Mutating an antibody Fv against a Corynebacterium YciI family protein

The starting design is an antibody Fv modelled against a YciI family protein from Corynebacterium, with its heavy-chain loops making most of the contact. All structures and binding changes here come from computation, not experiment.

Target sequence, possibly a single domain: MTHYLLAIYHDPGVQASQSAYSSEEDMQAAFARVNAFNDELKAEGNWVYACGLTAPEDAQQVTPTGELVAGPAVAGSKQLGGFWVIDAADMEAAVVVAKRGAKACGQPVEVRPMQ

Starting design: VH: EVQLQQSGAELVKPGASVKLSCKASGYFFTYFEMHWVKQRPGRGLEWIGRILIGNGLVKYNLKFKSKATLTVDKPSSTAYMQLSSLTSEDSAVYYCARYFSRWYSLLDYWGQGTTLTVSS VL: QAVVTQESALTTSPGETVTLTCRSSTGAVDEYNYANWVQEKPRHLFTGLIGGTSNRSPGVPARFSGSLIGNKAALTITGAQTEDEAIYFCALRYGPDWVFGGGTKLTVL

This is the structural model for those sequences.
Amino acid sequence: MTHYLLAIYHDPGVQASQSAYSSEEDMQAAFARVNAFNDELKAEGNWVYACGLTAPEDAQQVTPTGELVAGPAVAGSKQLGGFWVIDAADMEAAVVVAKRGAKACGQPVEVRPMQ
Amino acid sequence: EVQLQQSGAELVKPGASVKLSCKASGYFFTYFEMHWVKQRPGRGLEWIGRILIGNGLVKYNLKFKSKATLTVDKPSSTAYMQLSSLTSEDSAVYYCARYFSRWYSLLDYWGQGTTLTVSS
Amino acid sequence: QAVVTQESALTTSPGETVTLTCRSSTGAVDEYNYANWVQEKPRHLFTGLIGGTSNRSPGVPARFSGSLIGNKAALTITGAQTEDEAIYFCALRYGPDWVFGGGTKLTVL
């Protein structure tokens, strides 16, 4: 079994709220779909770990000399918003899982093999 | 639908502690942050801190770090703020407010406020 | 410590366009300050209107808009209505911390 990262990225610094959800009800329905997908992963044995991240402004960078710099490492680009780590037999199997994840969260999902 | 129901008004003596509550309903509690805000007449709003509901991690405004303690009980969907060593400067209305950073980054729903009066 | 400054009071009339501003003592306000605009109506009724500078919450009337203007965050009410009479607070994020402005009392006559 190989681990695969399923990653979600958001627009830089500011999320466009109008295009993501049309109402509180739609947002909560999306969370319900993600919760159901997570439960399916656990039941199928694909689950390793998952979490959402706070906003990029909570980030701190640590330089090789130990200095702290506020904010995300890459400004002005899409920022990592959340991820899953899954077990899958191969990339084709991981992509099948990722299609379900993308449908559940309503956002593109990047699939990367982990070493 | 979304509601933040705060505990009732408190009248307490200097030096005491108080624990204020904020019960959330109508949404998936653990996906959000809970923020706490102080309001005194003529002094505007002061941000006290926030708790990440999913993991319990807290960030305090430095001014309140030794005054306030933020906790959460996930099964009851209730956030708490304890205020210690109360003085007259702590007399205020305290609010909880919901925040979701991954969408429109807004303190969107607020509780009705809890009035705290500290007097001898 | 950052200071966030707002007009203390503004007066407008029904149908007029009014702009409230939010200034940072540390420099120009940008998208990483995640400007929030919150309305307080009588009896401590608080409602979030705009977050992340320009993102209107569902259910907030379209006449409310947020932007960055002249190094400040701005809340614009296009076609003010009598029910818009309220106190408007802005909040700016500085890293993990939030700082509120003093609030603007908007009168609609």

Binder residues carry H: for the heavy chain or L: for the light chain, and unprefixed residues are the target's. Numbering is sequential along each chain.

CDR-H1 and part of CDR-H3 lie along a helical face running from Glu24 to Asn35. The light chain reaches Gly13, Val14 and the acidic pair Glu57 and Asp58.

1. What does a hydroxyl add in H:F28Y? H:Phe28, in CDR-H1, rests against Gln28, Phe31 and Ala32, and makes a backbone hydrogen bond with Gln28. Result: computed binding is essentially unchanged, and the starting design remains the running best. Tyrosine keeps the same contacts, so the shared ring probably does the packing while the hydroxyl adds little.

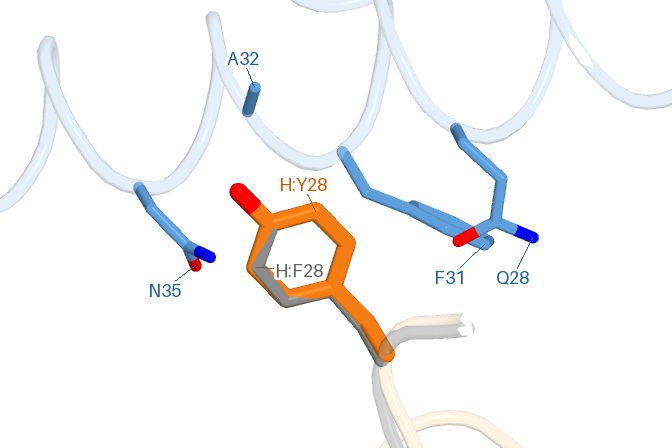
H:F28Y beside target Gln28, Phe31, Ala32 and Asn35, with the old side chain gray, the new one orange and target residues blue. In every panel, a dashed line is a polar contact in that particular model; the discussion ignores those that don't recur across predictions.

2. How does H:R98K, one positive residue for another, compare? H:Arg98, in CDR-H3, forms a salt bridge with Glu24. Result: computed binding goes down sharply, and the variant cannot be placed reliably on the target. Charge alone appears insufficient. Arginine's longer reach and flat guanidinium group may be needed to engage Glu24, especially with the negative H:Asp108 nearby.

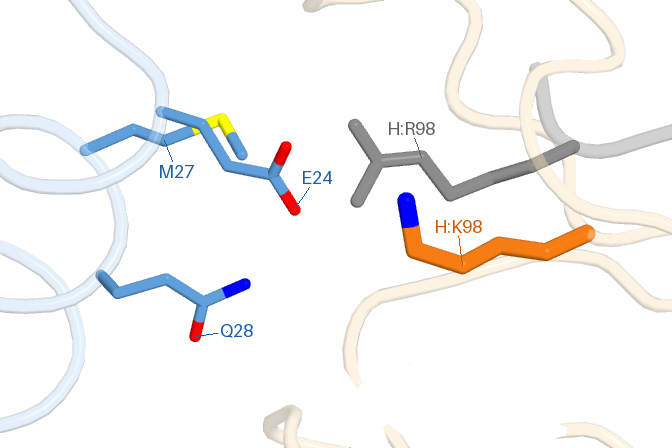
H:R98K with target Glu24, Met27 and Gln28.

3. What happens with the smaller ring of H:Y31H? H:Tyr31, in CDR-H1, lies against Phe31 and Asn35 and hydrogen-bonds to the latter. Result: the variant is inferior by the score. Histidine retains the hydrogen bond and the Phe31 contact but loses the packing against Asn35, which suggests that it covers this part of the helix less fully.

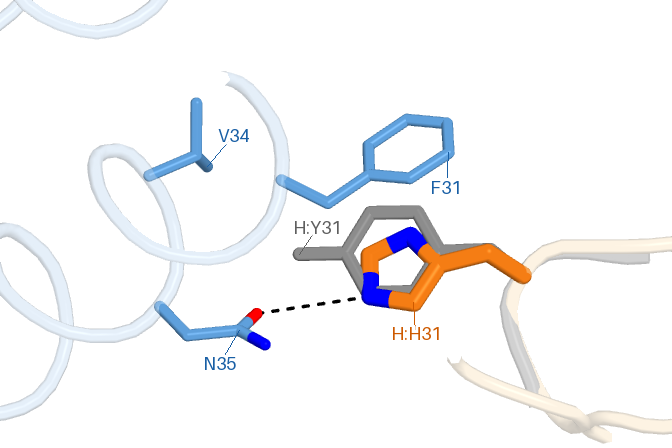
H:Y31H with target Phe31, Val34 and Asn35.

4. How does a branched side chain fare in H:F32I? H:Phe32, also in CDR-H1, touches the nonpolar Met27 and Phe31. Result: there is a large drop in computed binding, and the model settles on no dependable arrangement. Isoleucine is hydrophobic too, so the likely problem is shape: it lacks a broad, flat face to lay against this patch.

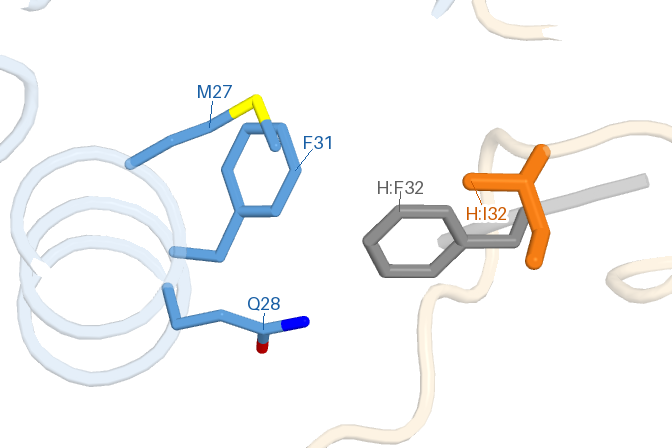
H:F32I with target Met27, Gln28 and Phe31.

5. And isoleucine one position earlier, in H:Y31I? This replaces the tyrosine that meets Phe31 and hydrogen-bonds to Asn35. Result: by the score, the variant is far inferior, and its placement is uncertain. Isoleucine has neither a ring nor a polar group, so it probably gives up both kinds of interaction that histidine preserves.

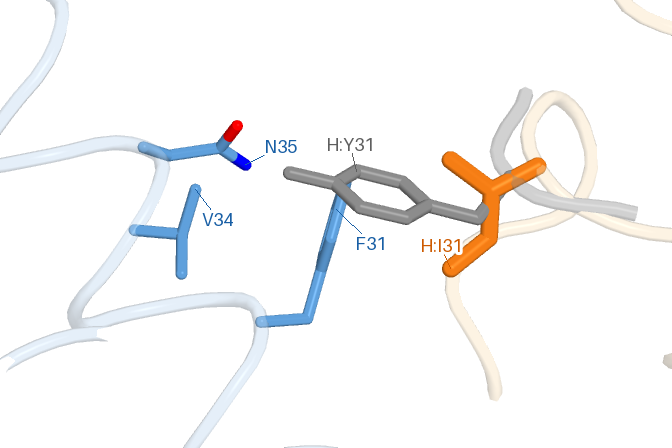
H:Y31I with target Phe31, Val34 and Asn35.

6. What does a positive charge do in H:F100K? H:Phe100, in CDR-H3, shares the Met27 and Phe31 patch with H:Phe32. Result: computed binding goes down steeply, leaving no trustworthy model of the complex. Lysine could in principle pair with Glu24, but losing a ring and bringing a charge to a nonpolar surface probably cost more.

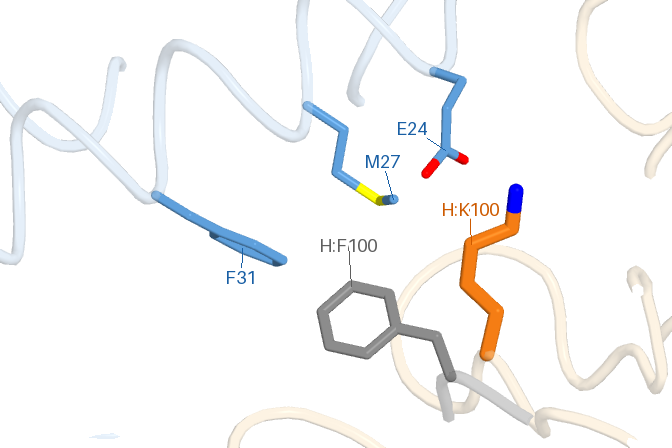
H:F100K with target Glu24, Met27 and Phe31.

7. How does a large aromatic compare with arginine in H:R102W? H:Arg102, in CDR-H3, only grazes the strand residues His10, Leu53 and Gly81. Result: computed binding goes up, and this variant becomes the running best. Tryptophan contacts His10 to Pro12, Thr54 to Pro56 and Gln79 to Gly81, and hydrogen-bonds to the backbone of Leu53. Its rigid indole seems to fill a pocket that arginine left underused. Elsewhere, H:Tyr99 gains a hydrogen bond to Glu57 as L:Tyr34 loses one, and L:Asn55 gains one to the Gly13 backbone.

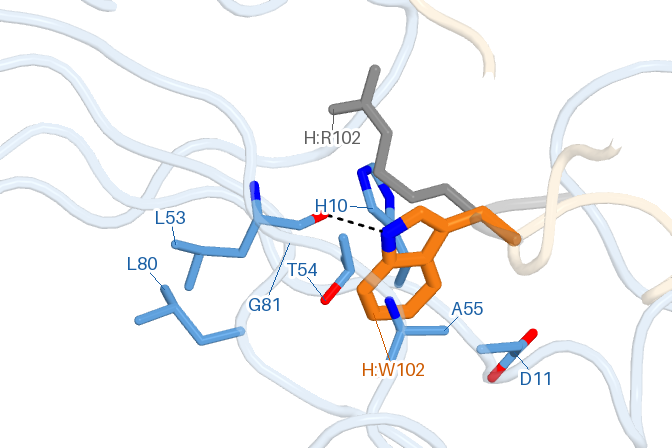
H:R102W with target His10, Asp11, Leu53, Thr54, Ala55, Leu80 and Gly81.

8. How does H:F28Y behave now that H:Trp102 is present? H:Phe28 still sits against Gln28, Phe31 and Ala32. Result: the score shows no real difference, and phenylalanine stays. The packing and the backbone hydrogen bond with Gln28 are again preserved, so the two rings look interchangeable in both backgrounds.

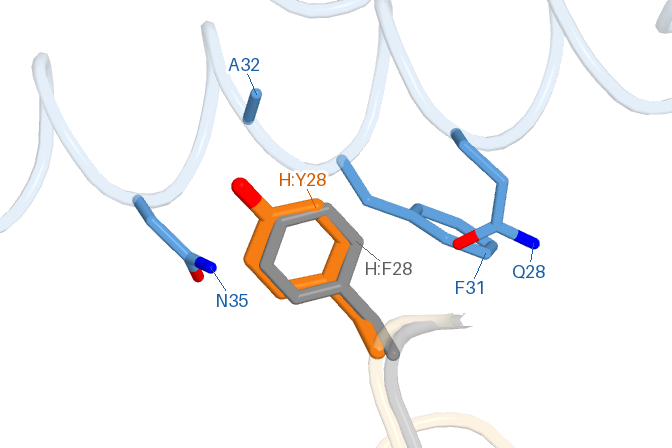
H:F28Y with target Gln28, Phe31, Ala32 and Asn35.

9. What follows from adding a side chain with L:G52M? L:Gly52, in CDR-L2, makes only faint contact with Val14. Result: the variant is superior by the score and takes over as the running best, retaining H:Trp102. Methionine settles against the loop residue Gly13, where a flexible nonpolar chain may fill space that the two glycines left open. Meanwhile, H:Phe100 loses contact with Met27, H:Trp102 loses contact with Asp11, and the hydrogen bond from L:Asn55 to Gly13 disappears. The contacts alone therefore do not fully explain the gain.

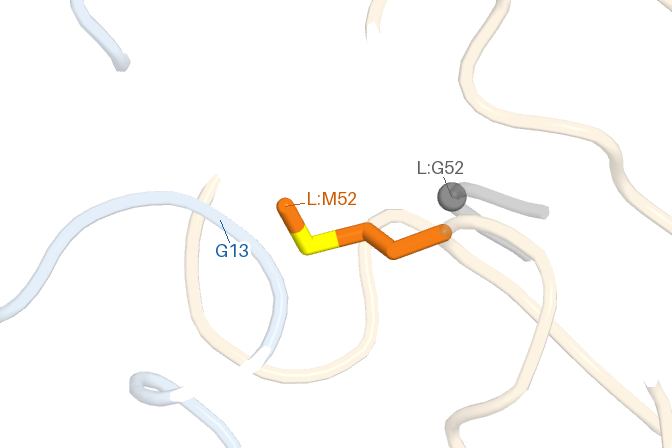
L:G52M with target Gly13.

10. What does a small hydroxyl-bearing residue do in H:Y31T? In the new running best, H:Tyr31 still touches Phe31 and hydrogen-bonds to Asn35. Result: computed binding goes down by a wide margin, and the position of the Fv becomes doubtful. Threonine is probably too short to put its hydroxyl where tyrosine does, and it offers Phe31 no ring.

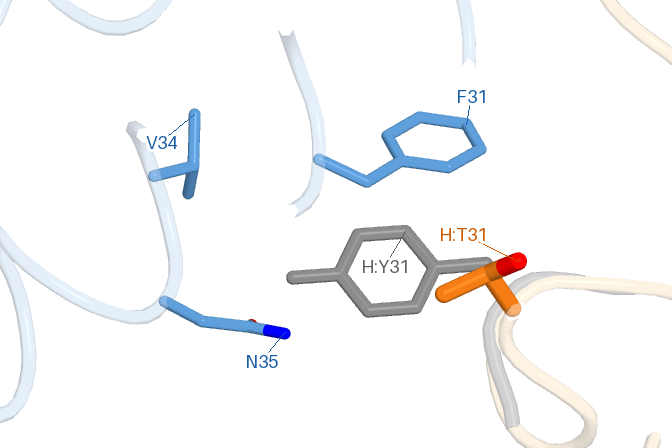
H:Y31T laid onto the earlier design's pose, with target Phe31, Val34 and Asn35.

11. What about keeping the ring without the hydroxyl, in H:Y31F? The tyrosine's hydrogen-bond partner is Asn35, and its aromatic neighbor is Phe31. Result: the variant is much inferior by the score, with no convincing bound structure. Since only the hydroxyl is removed, this is the clearest sign that the Asn35 hydrogen bond matters. The two rings are interchangeable at H:28, but not here.

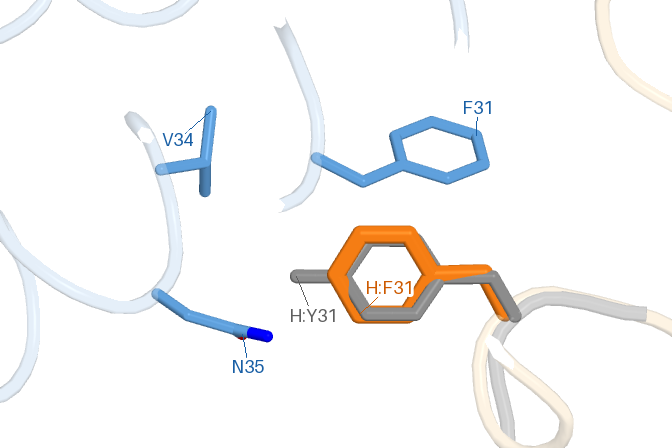
H:Y31F with target Phe31, Val34 and Asn35.

12. How does a long hydrogen-bond donor fare in H:Y31R? Arginine replaces the tyrosine spanning Phe31 and Asn35. Result: computed binding goes down heavily, and the prediction cannot fix where the Fv sits. Arginine could bond to an amide, but it is charged and flexible, and may not hold its donors in place as a ring does.

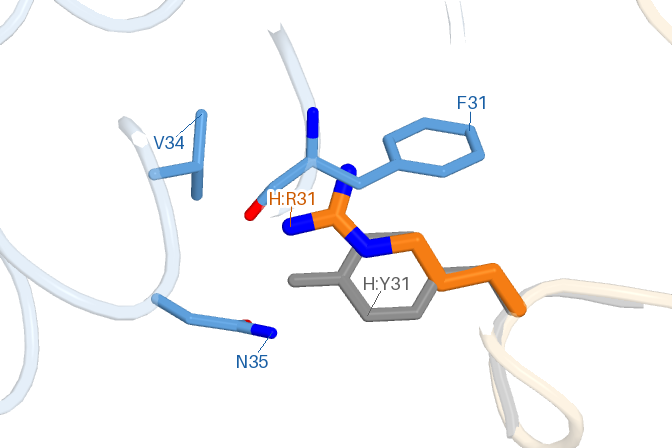
H:Y31R laid onto the earlier design's pose, with target Phe31, Val34 and Asn35.

13. How does leucine compare in H:Y31L? The residue replaced is again the tyrosine in contact with Phe31 and Asn35. Result: the score rates this variant far inferior, and its docking is unreliable. Leucine's side chain cannot hydrogen-bond to Asn35. Across the replacements at H:31, only histidine, which combines a ring with hydrogen bonding, avoids a large loss.

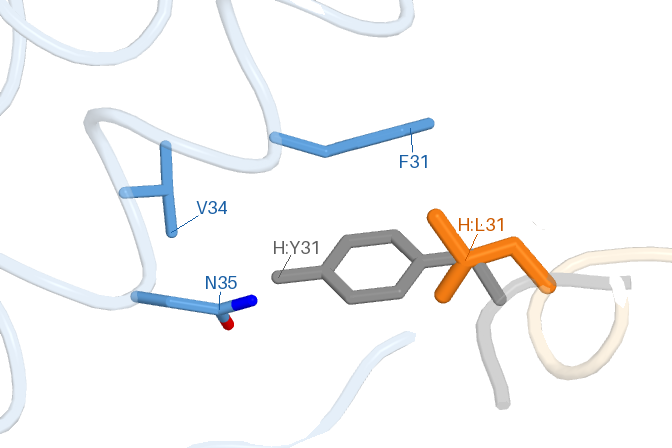
H:Y31L with target Phe31, Val34 and Asn35.

14. What changes when proline gives way to a polar residue in L:P58N? L:Pro58, in CDR-L2, nestles against the loop residues Ser22 and Ser23. Result: computed binding goes down, so proline is kept. Asparagine still touches Ser23 and hydrogen-bonds to the Ser22 backbone, but H:Tyr104 loses its hydrogen bond to the Tyr21 backbone. One bond is traded for another, and proline's rigidity may also have helped hold the loops together.

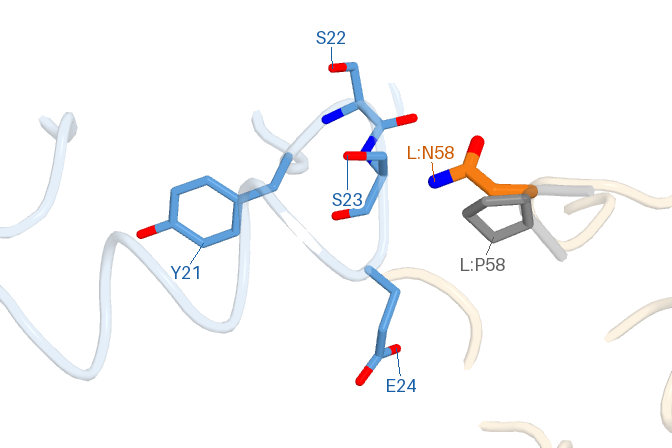
L:P58N with target Tyr21, Ser22, Ser23 and Glu24.

The best design overall is H:R102W+L:G52M, from variant 9. It is far superior to the start by the score, although its predicted interface is only moderately confident.

Final design: VH: EVQLQQSGAELVKPGASVKLSCKASGYFFTYFEMHWVKQRPGRGLEWIGRILIGNGLVKYNLKFKSKATLTVDKPSSTAYMQLSSLTSEDSAVYYCARYFSWWYSLLDYWGQGTTLTVSS VL: QAVVTQESALTTSPGETVTLTCRSSTGAVDEYNYANWVQEKPRHLFTGLIGMTSNRSPGVPARFSGSLIGNKAALTITGAQTEDEAIYFCALRYGPDWVFGGGTKLTVL

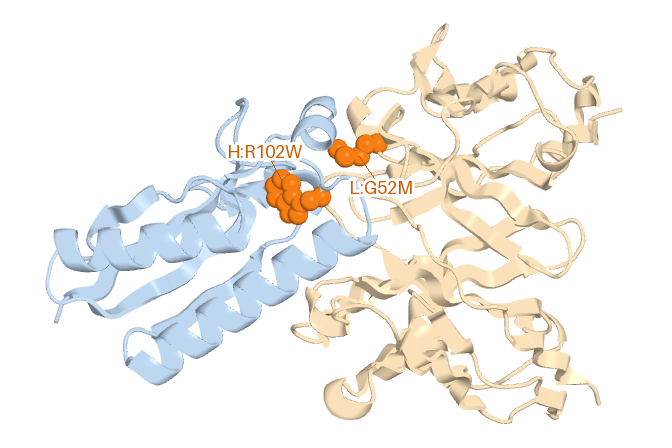
The whole final complex, with the target pale blue, the binder pale orange and the side chains that differ from the start as orange spheres.

What does this target want from a binder? Along its helical face, the predictions favor aromatic rings: phenylalanine at H:32 and H:100 near Phe31, either phenylalanine or tyrosine at H:28, and tyrosine at H:31, where the ring also presents a hydroxyl to Asn35. They favor arginine at H:98 for the salt bridge with Glu24. Away from that face, they favor tryptophan at H:102 in the pocket around His10, Leu53 and Gly81, methionine at L:52 beside Gly13, and proline at L:58 against Ser22 and Ser23.

The changes to avoid, by these predictions, are lysine at H:98 or H:100, isoleucine at H:32, asparagine at L:58 and every replacement tried at H:31. Even the conservative swaps H:R98K and H:Y31F carry large computed penalties, while both gains come from positions that originally made little contact.